Target, an oxidoreductase FAD/NAD(P)-binding domain-containing protein (possibly a single domain of it): MWAEGPYGALTAQRRSRGKVLLVAGGVGITPMRALFETLPGASGDITLLYRANTTQDLALWGELAKIAEERGARLMYAVNSPDGERPDISAESLQRKIPDVDRHDVFMCGPPGFAQSVYEALRGAGVPARRIHHESFEM

Starting binder, a nanobody (VHH): QLQLVESGGGLVQAGGSLRLSCTASGSIYDAGWFRQGPGKEREFVAYIYWDGGSTYYADSVKGRFTISRDNAKNTLYLQMNSLKSEDTAVYYCAALDDGGEIGPAVWGKGTRVTVSS

Folding the sequences together gives this model.
């Protein structure tokens, strides 16, 4: 019988392509960091994209980098432009910055507006809807 | 691909000073210094905005360390004064190669600083 629940579904049923993209914004970094540290995968299989506020998240740079080095995982940041504008997260930027993005199972957690924008960009980048899993922890 | 190379590490006596440099193969955006002491996790040391206008420091180094940058040379600096034995660590520079888009954090391989009493 197949495992049920977020963790079981990720490891048994929903991981059909072998590569995983974790997308985190706001307090969504907490569950995504836990997955980034513990999710089964070989070197190069796991990418974390973190929508970070550089001033609040500086302590996390070292912690996340250590996890990435230990696991051979990729760590990507999305930060505001110098003018304070939100980062450009488009289908084109995802395709350019994340090799084979359309071959990833995606798990994301963050504020609804951020999550919707990333979802639309992932769809435009060729990621099927069934491969995009959104866990909202914000009410 | 952006590459970062640290230099300037070495052996120094407590109370002494040392200046670390981090040279990038291209333009860098926000950047910082981190360190990892023996048996410890990597920790934040100092951070500087892309334009050099704002800086932030870990409490343990405030008043003793100064981060700066020379964007014309794609180089990040860490001036370390009044060094203590607890400052012994491998020091890493890290930088973002792009602002306003998604991009990887790029890390150097580190430079060792040993503070003897």
């Amino acid at each position: 019988m197949w495992a049920e629940g977020p963790y079981g579904a990720l490891t048994a049923q929903r991981r059909s392509r072998g590569k995983v993209l974790l997308v985190a914004g706001g307090v969504g970094i907490t569950p995504m960091r836990a997955l980034f540290e513990t999710l089964p995968g070989a070197s190069g299989d796991i990418t974390l994209l973190y929508r970070a506020n550089t001033t609040q998240d500086l302590a996390l740079w070292g912690e996340l980098a250590k996890i990435a080095e230990e696991r051979g995982a990729r760590l990507m940041y999305a930060v505001n432009s110098p003018d304070g504008e939100r980062p450009d997260i488009s289908a084109e930027s995802l395709q350019r910055k994340i090799p084979d993005v359309d071959r990833h199972d995606v798990f994301m957690c963050g504020p609804p507006g951020f999550a919707q924008s990333v979802y639309e960009a992932l769809r435009g980048a060729g990621v099927p809807a069934r491969r995009i899993h959104h866990e909202s922890f914000e009410m | 691909q952006l590459q970062l190379v640290e230099s300037g590490g070495g052996l120094v006596q407590a109370g002494g000073s040392l200046r670390l440099s981090c040279t990038a193969s291209g333009s860098i955006y926000d950047a910082g210094w981190f360190r990892q002491g023996p048996g410890k996790e990597r920790e934040f040391v100092a951070y500087i905005y892309w334009d050099g206008g704002s800086t932030y420091y870990a409490d343990s180094v405030k008043g003793r360390f100064t981060i700066s940058r020379d964007n014309a040379k794609n180089t990040l600096y860490l001036q370390m004064n009044s060094l203590k034995s607890e400052d012994t660590a491998v020091y890493y520079c890290a930088a973002l190669d792009d602002g306003g888009e998604i991009g990887p954090a790029v890390w150097g391989k580190g430079t060792r600083v040993t503070v003897s009493s």

Residues are numbered sequentially along each chain, not by an antibody scheme, and belong to the binder unless marked as the target's. All structures and outcomes here are computed predictions, and nothing is measured in a lab.

The site spans a helical stretch (target T55, L58, W61, G62 and E69), a strand (target M76 to A78), loops (target V79 to P82, D88 and I89) and a helix bearing the positive target residues R96 and K97. At the start, F34, A94, L96 and W107 surround target W61, while the binder's CDR3 loop runs along the target strand.

## Variant 1: Y49R

Q: Y49 only grazes target T54. What does Y49R, trading an aromatic ring for a flexible, positive side chain, do?

A: By the model, the variant is more likely to bind, and it becomes the best design so far. R49 makes no stable contact with the target, so the contacts leave the gain unexplained.

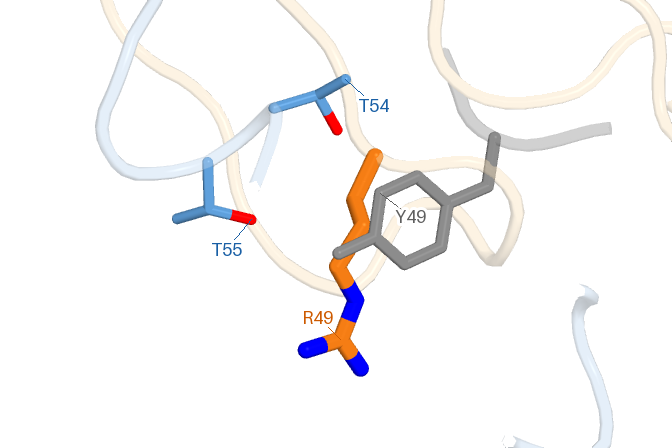
Y49R beside target T54 and T55, with the old side chain gray, the new one orange and target residues blue. Each close-up shows one of several predicted models, with close polar atoms joined by dashes; the text goes by what most predictions agree on, which may be fewer bonds.

## Variant 2: D51N

Q: D51 has no lasting contact with the target. Does removing its charge with D51N matter?

A: The predicted likelihood of binding hardly moves, and D51 stays. N51 finds no partner either, so the position probably lies too far away to matter.

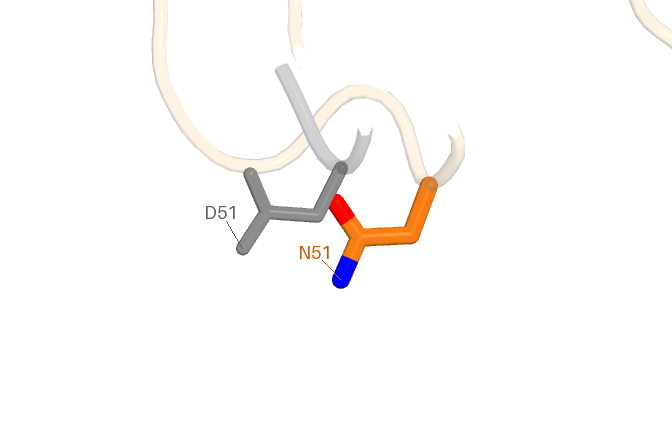
D51N, with no target residue near enough to draw.

## Variant 3: P104Y

Q: P104 rests against target M76. How does the larger, aromatic ring of P104Y fare?

A: The model finds binding about as likely, so P104 stays. Y104 touches target M76 and R74, but G100 loses its backbone hydrogen bond to target D88 and E101 its salt bridge to target K97, which now pairs with D97. Gains and losses may cancel.

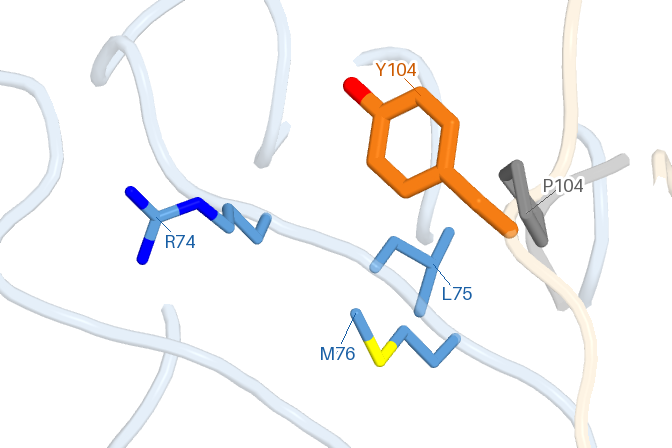
P104Y beside target R74, L75 and M76.

## Variant 4: G100L

Q: G100 forms a backbone-to-backbone hydrogen bond with target D88. What happens when G100L adds a branched, nonpolar side chain?

A: Binding is less likely by the model, and G100 stays. The binder cannot be placed with confidence, so its contacts are unknown. Leucine may crowd a spot where the two backbones need to meet.

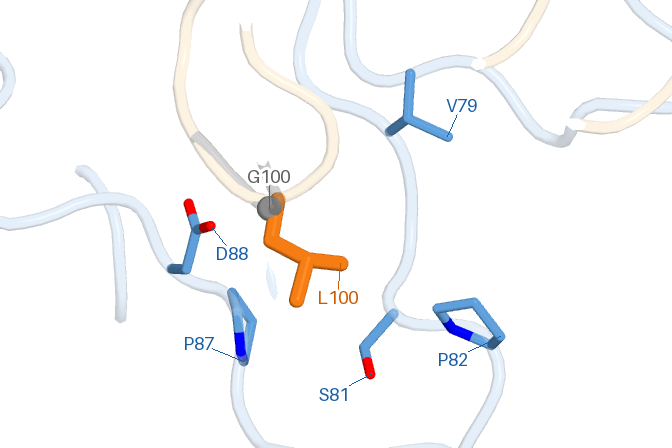
G100L near target V79, P82, P87 and D88.

## Variant 5: D98Y

Q: D98 pairs with target K97 in the starting design but has no stable partner in the best design so far. What comes of D98Y?

A: This variant is more likely to bind, by the model, and D98Y is carried forward with Y49R. Y98 holds no firm contact itself, but R42 now meets target G62, Y56 meets target T55 and A105 meets target W61. The benefit may be indirect, through how CDR3 seats the binder.

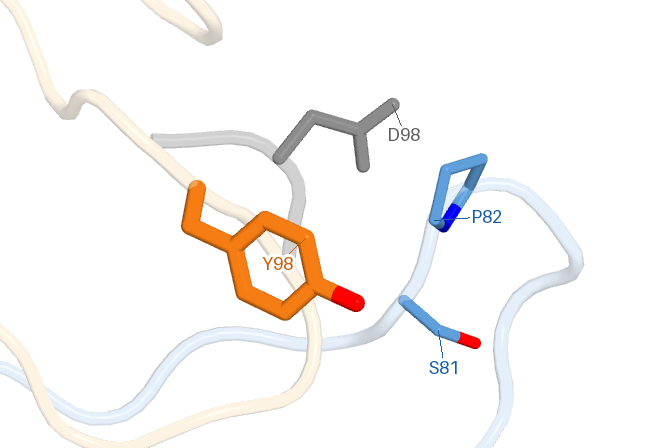
D98Y near target S81 and P82.

## Variant 6: P104M

Q: P104 still lies against target M76. What is the effect of a flexible, nonpolar chain here, P104M?

A: The model rates binding less likely, and the substitution is dropped. M104 still touches target M76, but the R42, Y56 and A105 contacts just gained disappear. Since tyrosine is tolerated, proline itself seems unnecessary, though a ring may sit more steadily than a flexible chain.

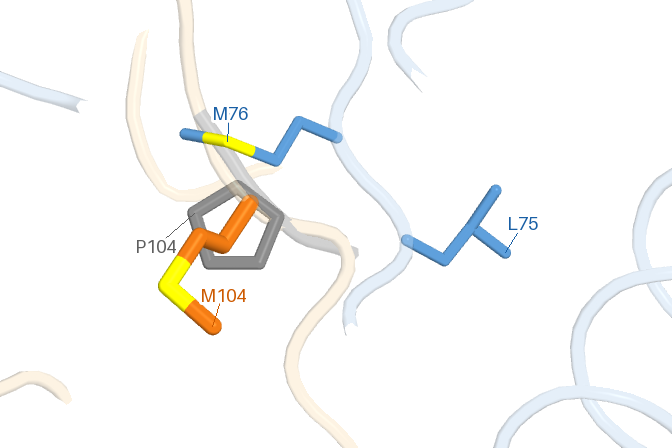
P104M beside target L75 and M76.

## Variant 7: E101G

Q: E101 forms salt bridges with target R96 and K97. What if E101G removes the side chain?

A: Predicted binding is about as likely as before, and E101 stays. G101 hydrogen-bonds to target V79, backbone to backbone, and Y98 engages target Y77 and V79, while Y29 lets go of target V79 and N80. The salt bridges appear dispensable, perhaps because the new contacts compensate.

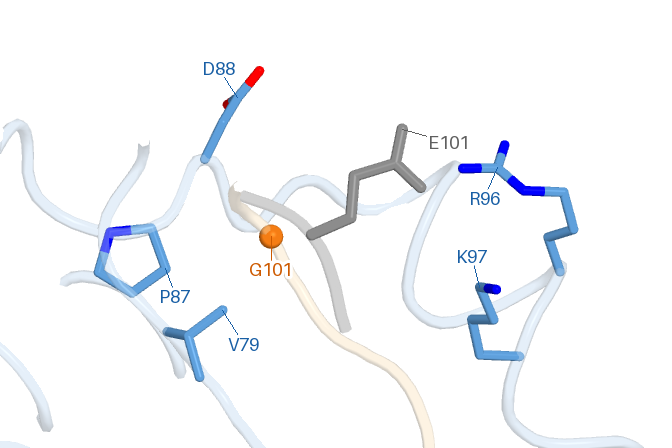
E101G with target V79, D88, R96 and K97.

## Variant 8: G103K

Q: The backbone of G103 hydrogen-bonds to that of target Y77. How does G103K, adding a long, positive side chain, turn out?

A: The variant is far less likely to bind, by the model, so G103 stays. The backbone bond survives, but contacts with target T55, W61 and G62 are lost by Y56, A105 and R42. Lysine may fit poorly against the strand or be repelled by nearby target K97.

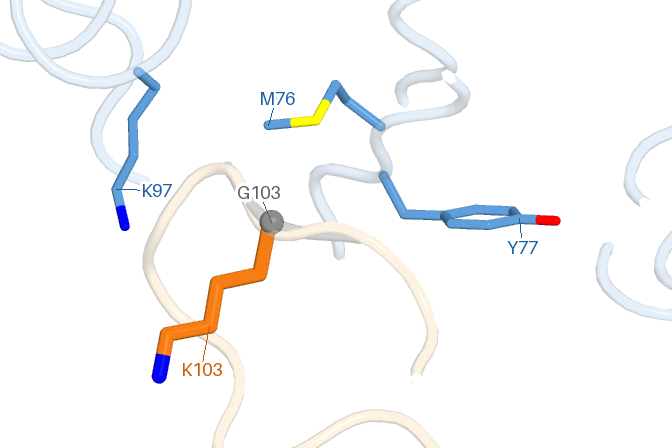
G103K with target M76, Y77 and K97.

## Variant 9: E101W

Q: E101W replaces the glutamate paired with target R96 and K97 with a large aromatic group. What follows?

A: Predicted binding becomes far less likely, and E101 stays. The model settles on no reliable arrangement of the complex. Because glycine is tolerated here, tryptophan's bulk is a likelier cause than the lost charge.

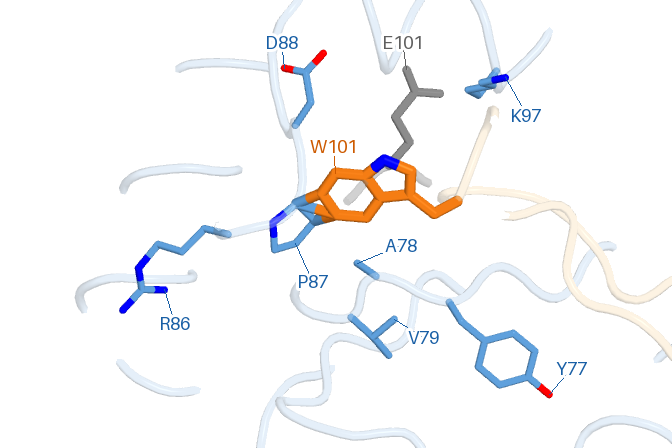
E101W among target Y77, V79, P87, D88 and K97.

## Variant 10: D30K

Q: D30 just brushes target W61. What does reversing its charge with D30K do?

A: The model makes this variant much less likely to bind, and it is set aside. No trustworthy placement emerges, so contacts cannot explain the drop. One possibility is that lysine's length or charge disturbs the neighbouring binder loops.

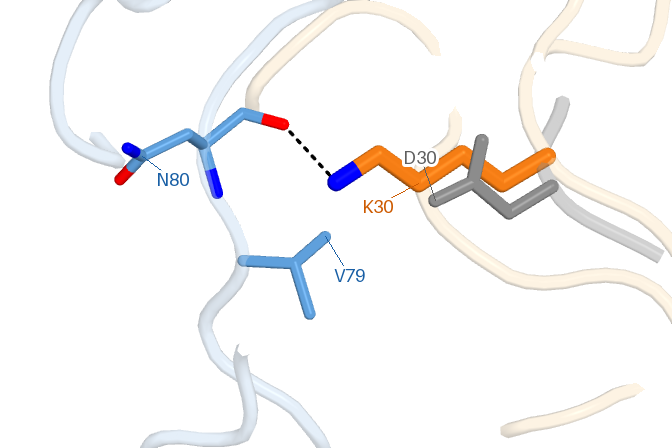
D30K near target V79 and N80.

## Variant 11: Y47N

Q: Y47 leans on target L58. How does the smaller, polar side chain of Y47N fare?

A: Binding is more likely by the model, and Y47N joins Y49R and D98Y in the best design so far. N47 sits against target T55 and hydrogen-bonds to its backbone. R49 now reaches target T55 and D30 reaches target L58, though Y29 leaves target V79 and N80. Removing the ring probably lets this face settle closer to the helix.

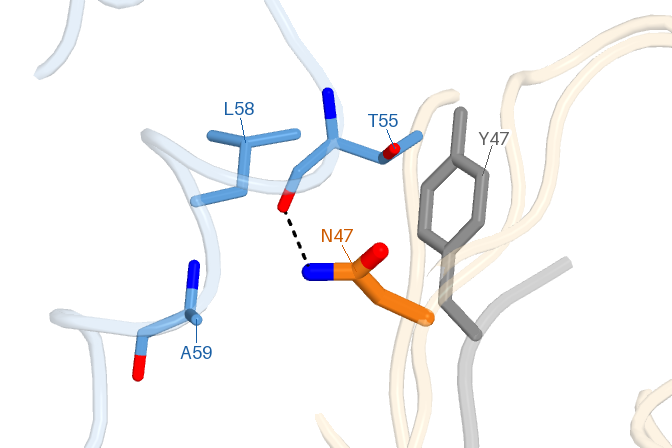
Y47N beside target T55, L58 and A59.

## Variant 12: Y98D

Q: Y98 only skims target V79. What happens when Y98D restores the original aspartate?

A: The reverted design is less likely to bind, by the model, so Y98 stays. D98 has no stable partner, and D30, E41 and R49 lose their packing against target L58, K66 and T55, respectively. This again suggests that tyrosine helps indirectly.

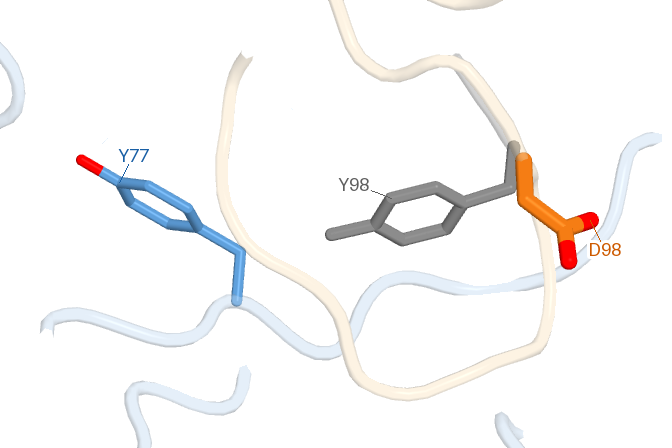
Y98D near target Y77.

## Variant 13: P104M

Q: P104 remains against target M76. How does P104M behave now that N47 is present?

A: Once more the model finds binding less likely, and P104 stays. M104 keeps the contact with target M76, while Y29 regains target V79 and N80 and D30 leaves target L58. The surrounding changes differ from before, so the contacts give no consistent explanation.

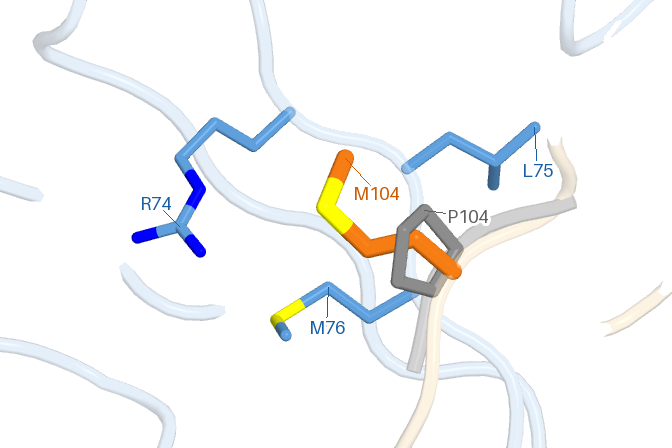
P104M with target R74, L75 and M76.

## Variant 14: E101L

Q: E101 now forms a salt bridge with target K97. What does the nonpolar substitution E101L bring?

A: By the model, binding is far less likely, and E101 stays. L101 lies against target S81 and P87, the binder shifts, and N47 and Y56 lose target T55. Taken with glycine and tryptophan, this suggests the position can do without a side chain but not accept a bulky, hydrophobic one.

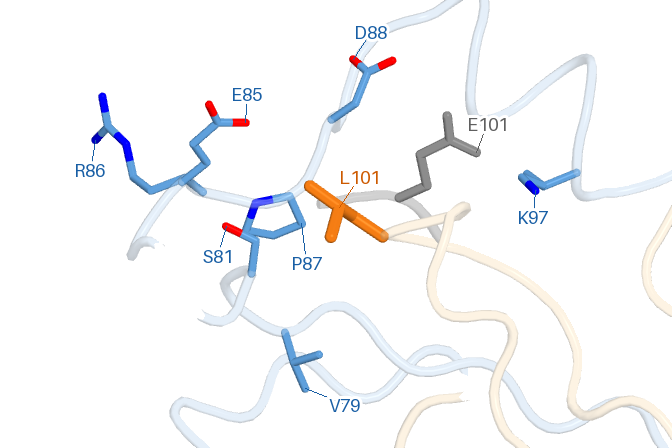
E101L with target S81, P87, D88 and K97.

## Variant 15: G100E

Q: G100 makes backbone hydrogen bonds with target V79 and D88. What if G100E adds a negative side chain?

A: The variant is much less likely to bind in the prediction, so G100 stays. E100 forms salt bridges with target R96 and K97, but the backbone bonds vanish, E101 loses target K97 and N47 loses target T55. As with leucine, a side chain probably prevents the close approach that glycine allows.

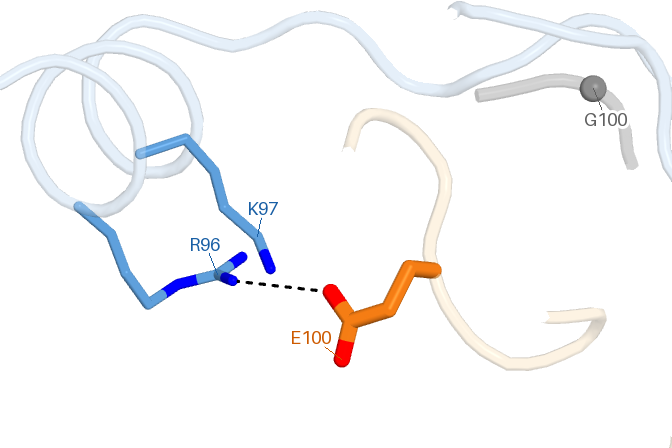
G100E with target R96 and K97, the old binder overlaid on the new pose.

## Variant 16: I48L

Q: I48 makes only glancing contact with target T55. Does moving its branch point with I48L matter?

A: Binding becomes far less likely by the model, and I48 stays. L48 has no stable target contact, and its neighbours N47 and R49 both lose target T55. Isoleucine's shape may hold this binder strand in position.

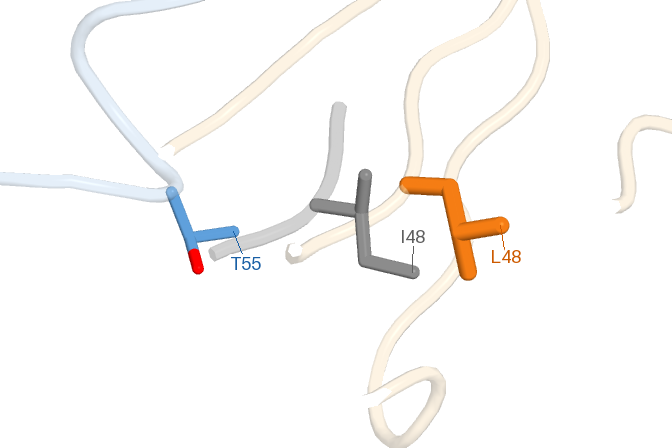
I48L near target T55.

## Variant 17: L96I

Q: L96 nestles among target W61, Y77 and V79. How does L96I, a swap to its isomer, fare?

A: The model judges it far less likely to bind, so L96 stays. I96 keeps target W61 and Y77 but misses target V79, and N47 and Y56 no longer pack against target T55. Branching nearer the backbone probably fills this hydrophobic patch less well.

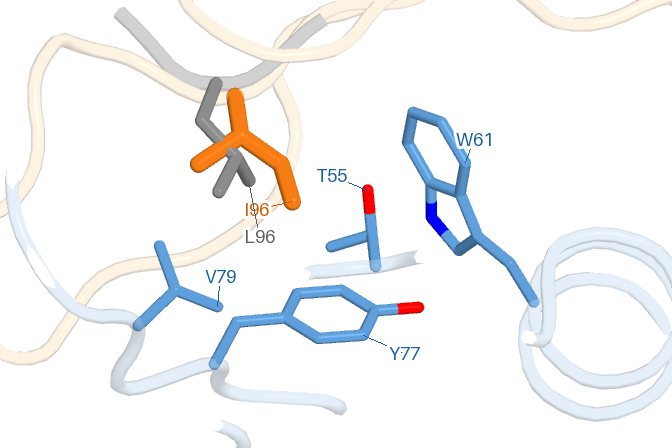
L96I with target T55, W61, Y77 and V79.

## Variant 18: A31V

Q: A31 lightly touches target W61. What is the effect of the somewhat larger side chain in A31V?

A: Predicted binding is much less likely, and A31 stays. V31 makes no lasting target contact, and N47 and Y56 lose target T55. The extra bulk may disturb packing within the binder.

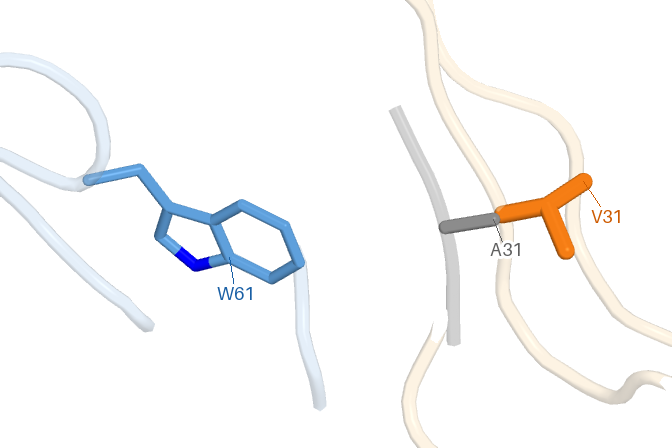
A31V near target W61.

## The final design

The best design overall is variant 11, carrying Y47N, Y49R and D98Y. By the model, it is far more likely to bind than the starting design, and its interface is predicted with moderate confidence.

Final sequence: QLQLVESGGGLVQAGGSLRLSCTASGSIYDAGWFRQGPGKEREFVANIRWDGGSTYYADSVKGRFTISRDNAKNTLYLQMNSLKSEDTAVYYCAALDYGGEIGPAVWGKGTRVTVSS

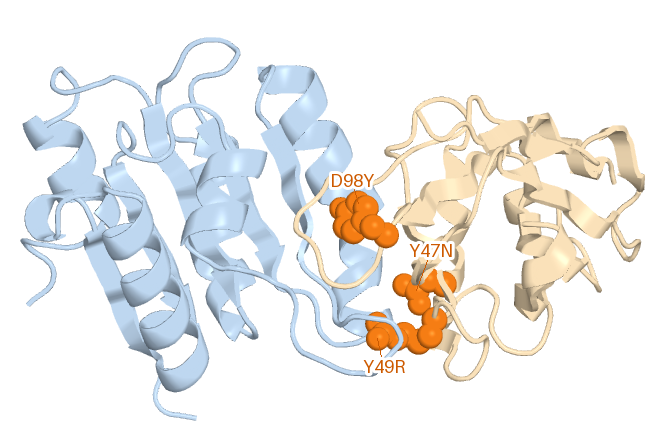
The final complex, with the target pale blue, the binder pale orange and the side chains of N47, R49 and Y98 as orange spheres.

## What this target wants from a binder

The predictions favor a hydrophobic centre, with F34, A94, L96 and W107 around target W61, and I102 against target L49, M76 and I89. Of these positions only 96 is varied, and it prefers leucine to isoleucine.

Along the target strand and loops, they favor glycine at 100 and 103, where the backbone bonds to target V79, D88 and Y77. Position 101 accepts glutamate or glycine, and 104 accepts proline or tyrosine. Near target T55, small, polar N47 and flexible R49 are preferred to tyrosines, whereas at 98 tyrosine outperforms aspartate despite little direct contact.

The predictions disfavor side chains at 100 and 103, bulky hydrophobic residues at 101, methionine at 104 and lysine at 30. They also favor leaving A31 and I48 alone, since even conservative substitutions there appear to unsettle the contacts with target T55.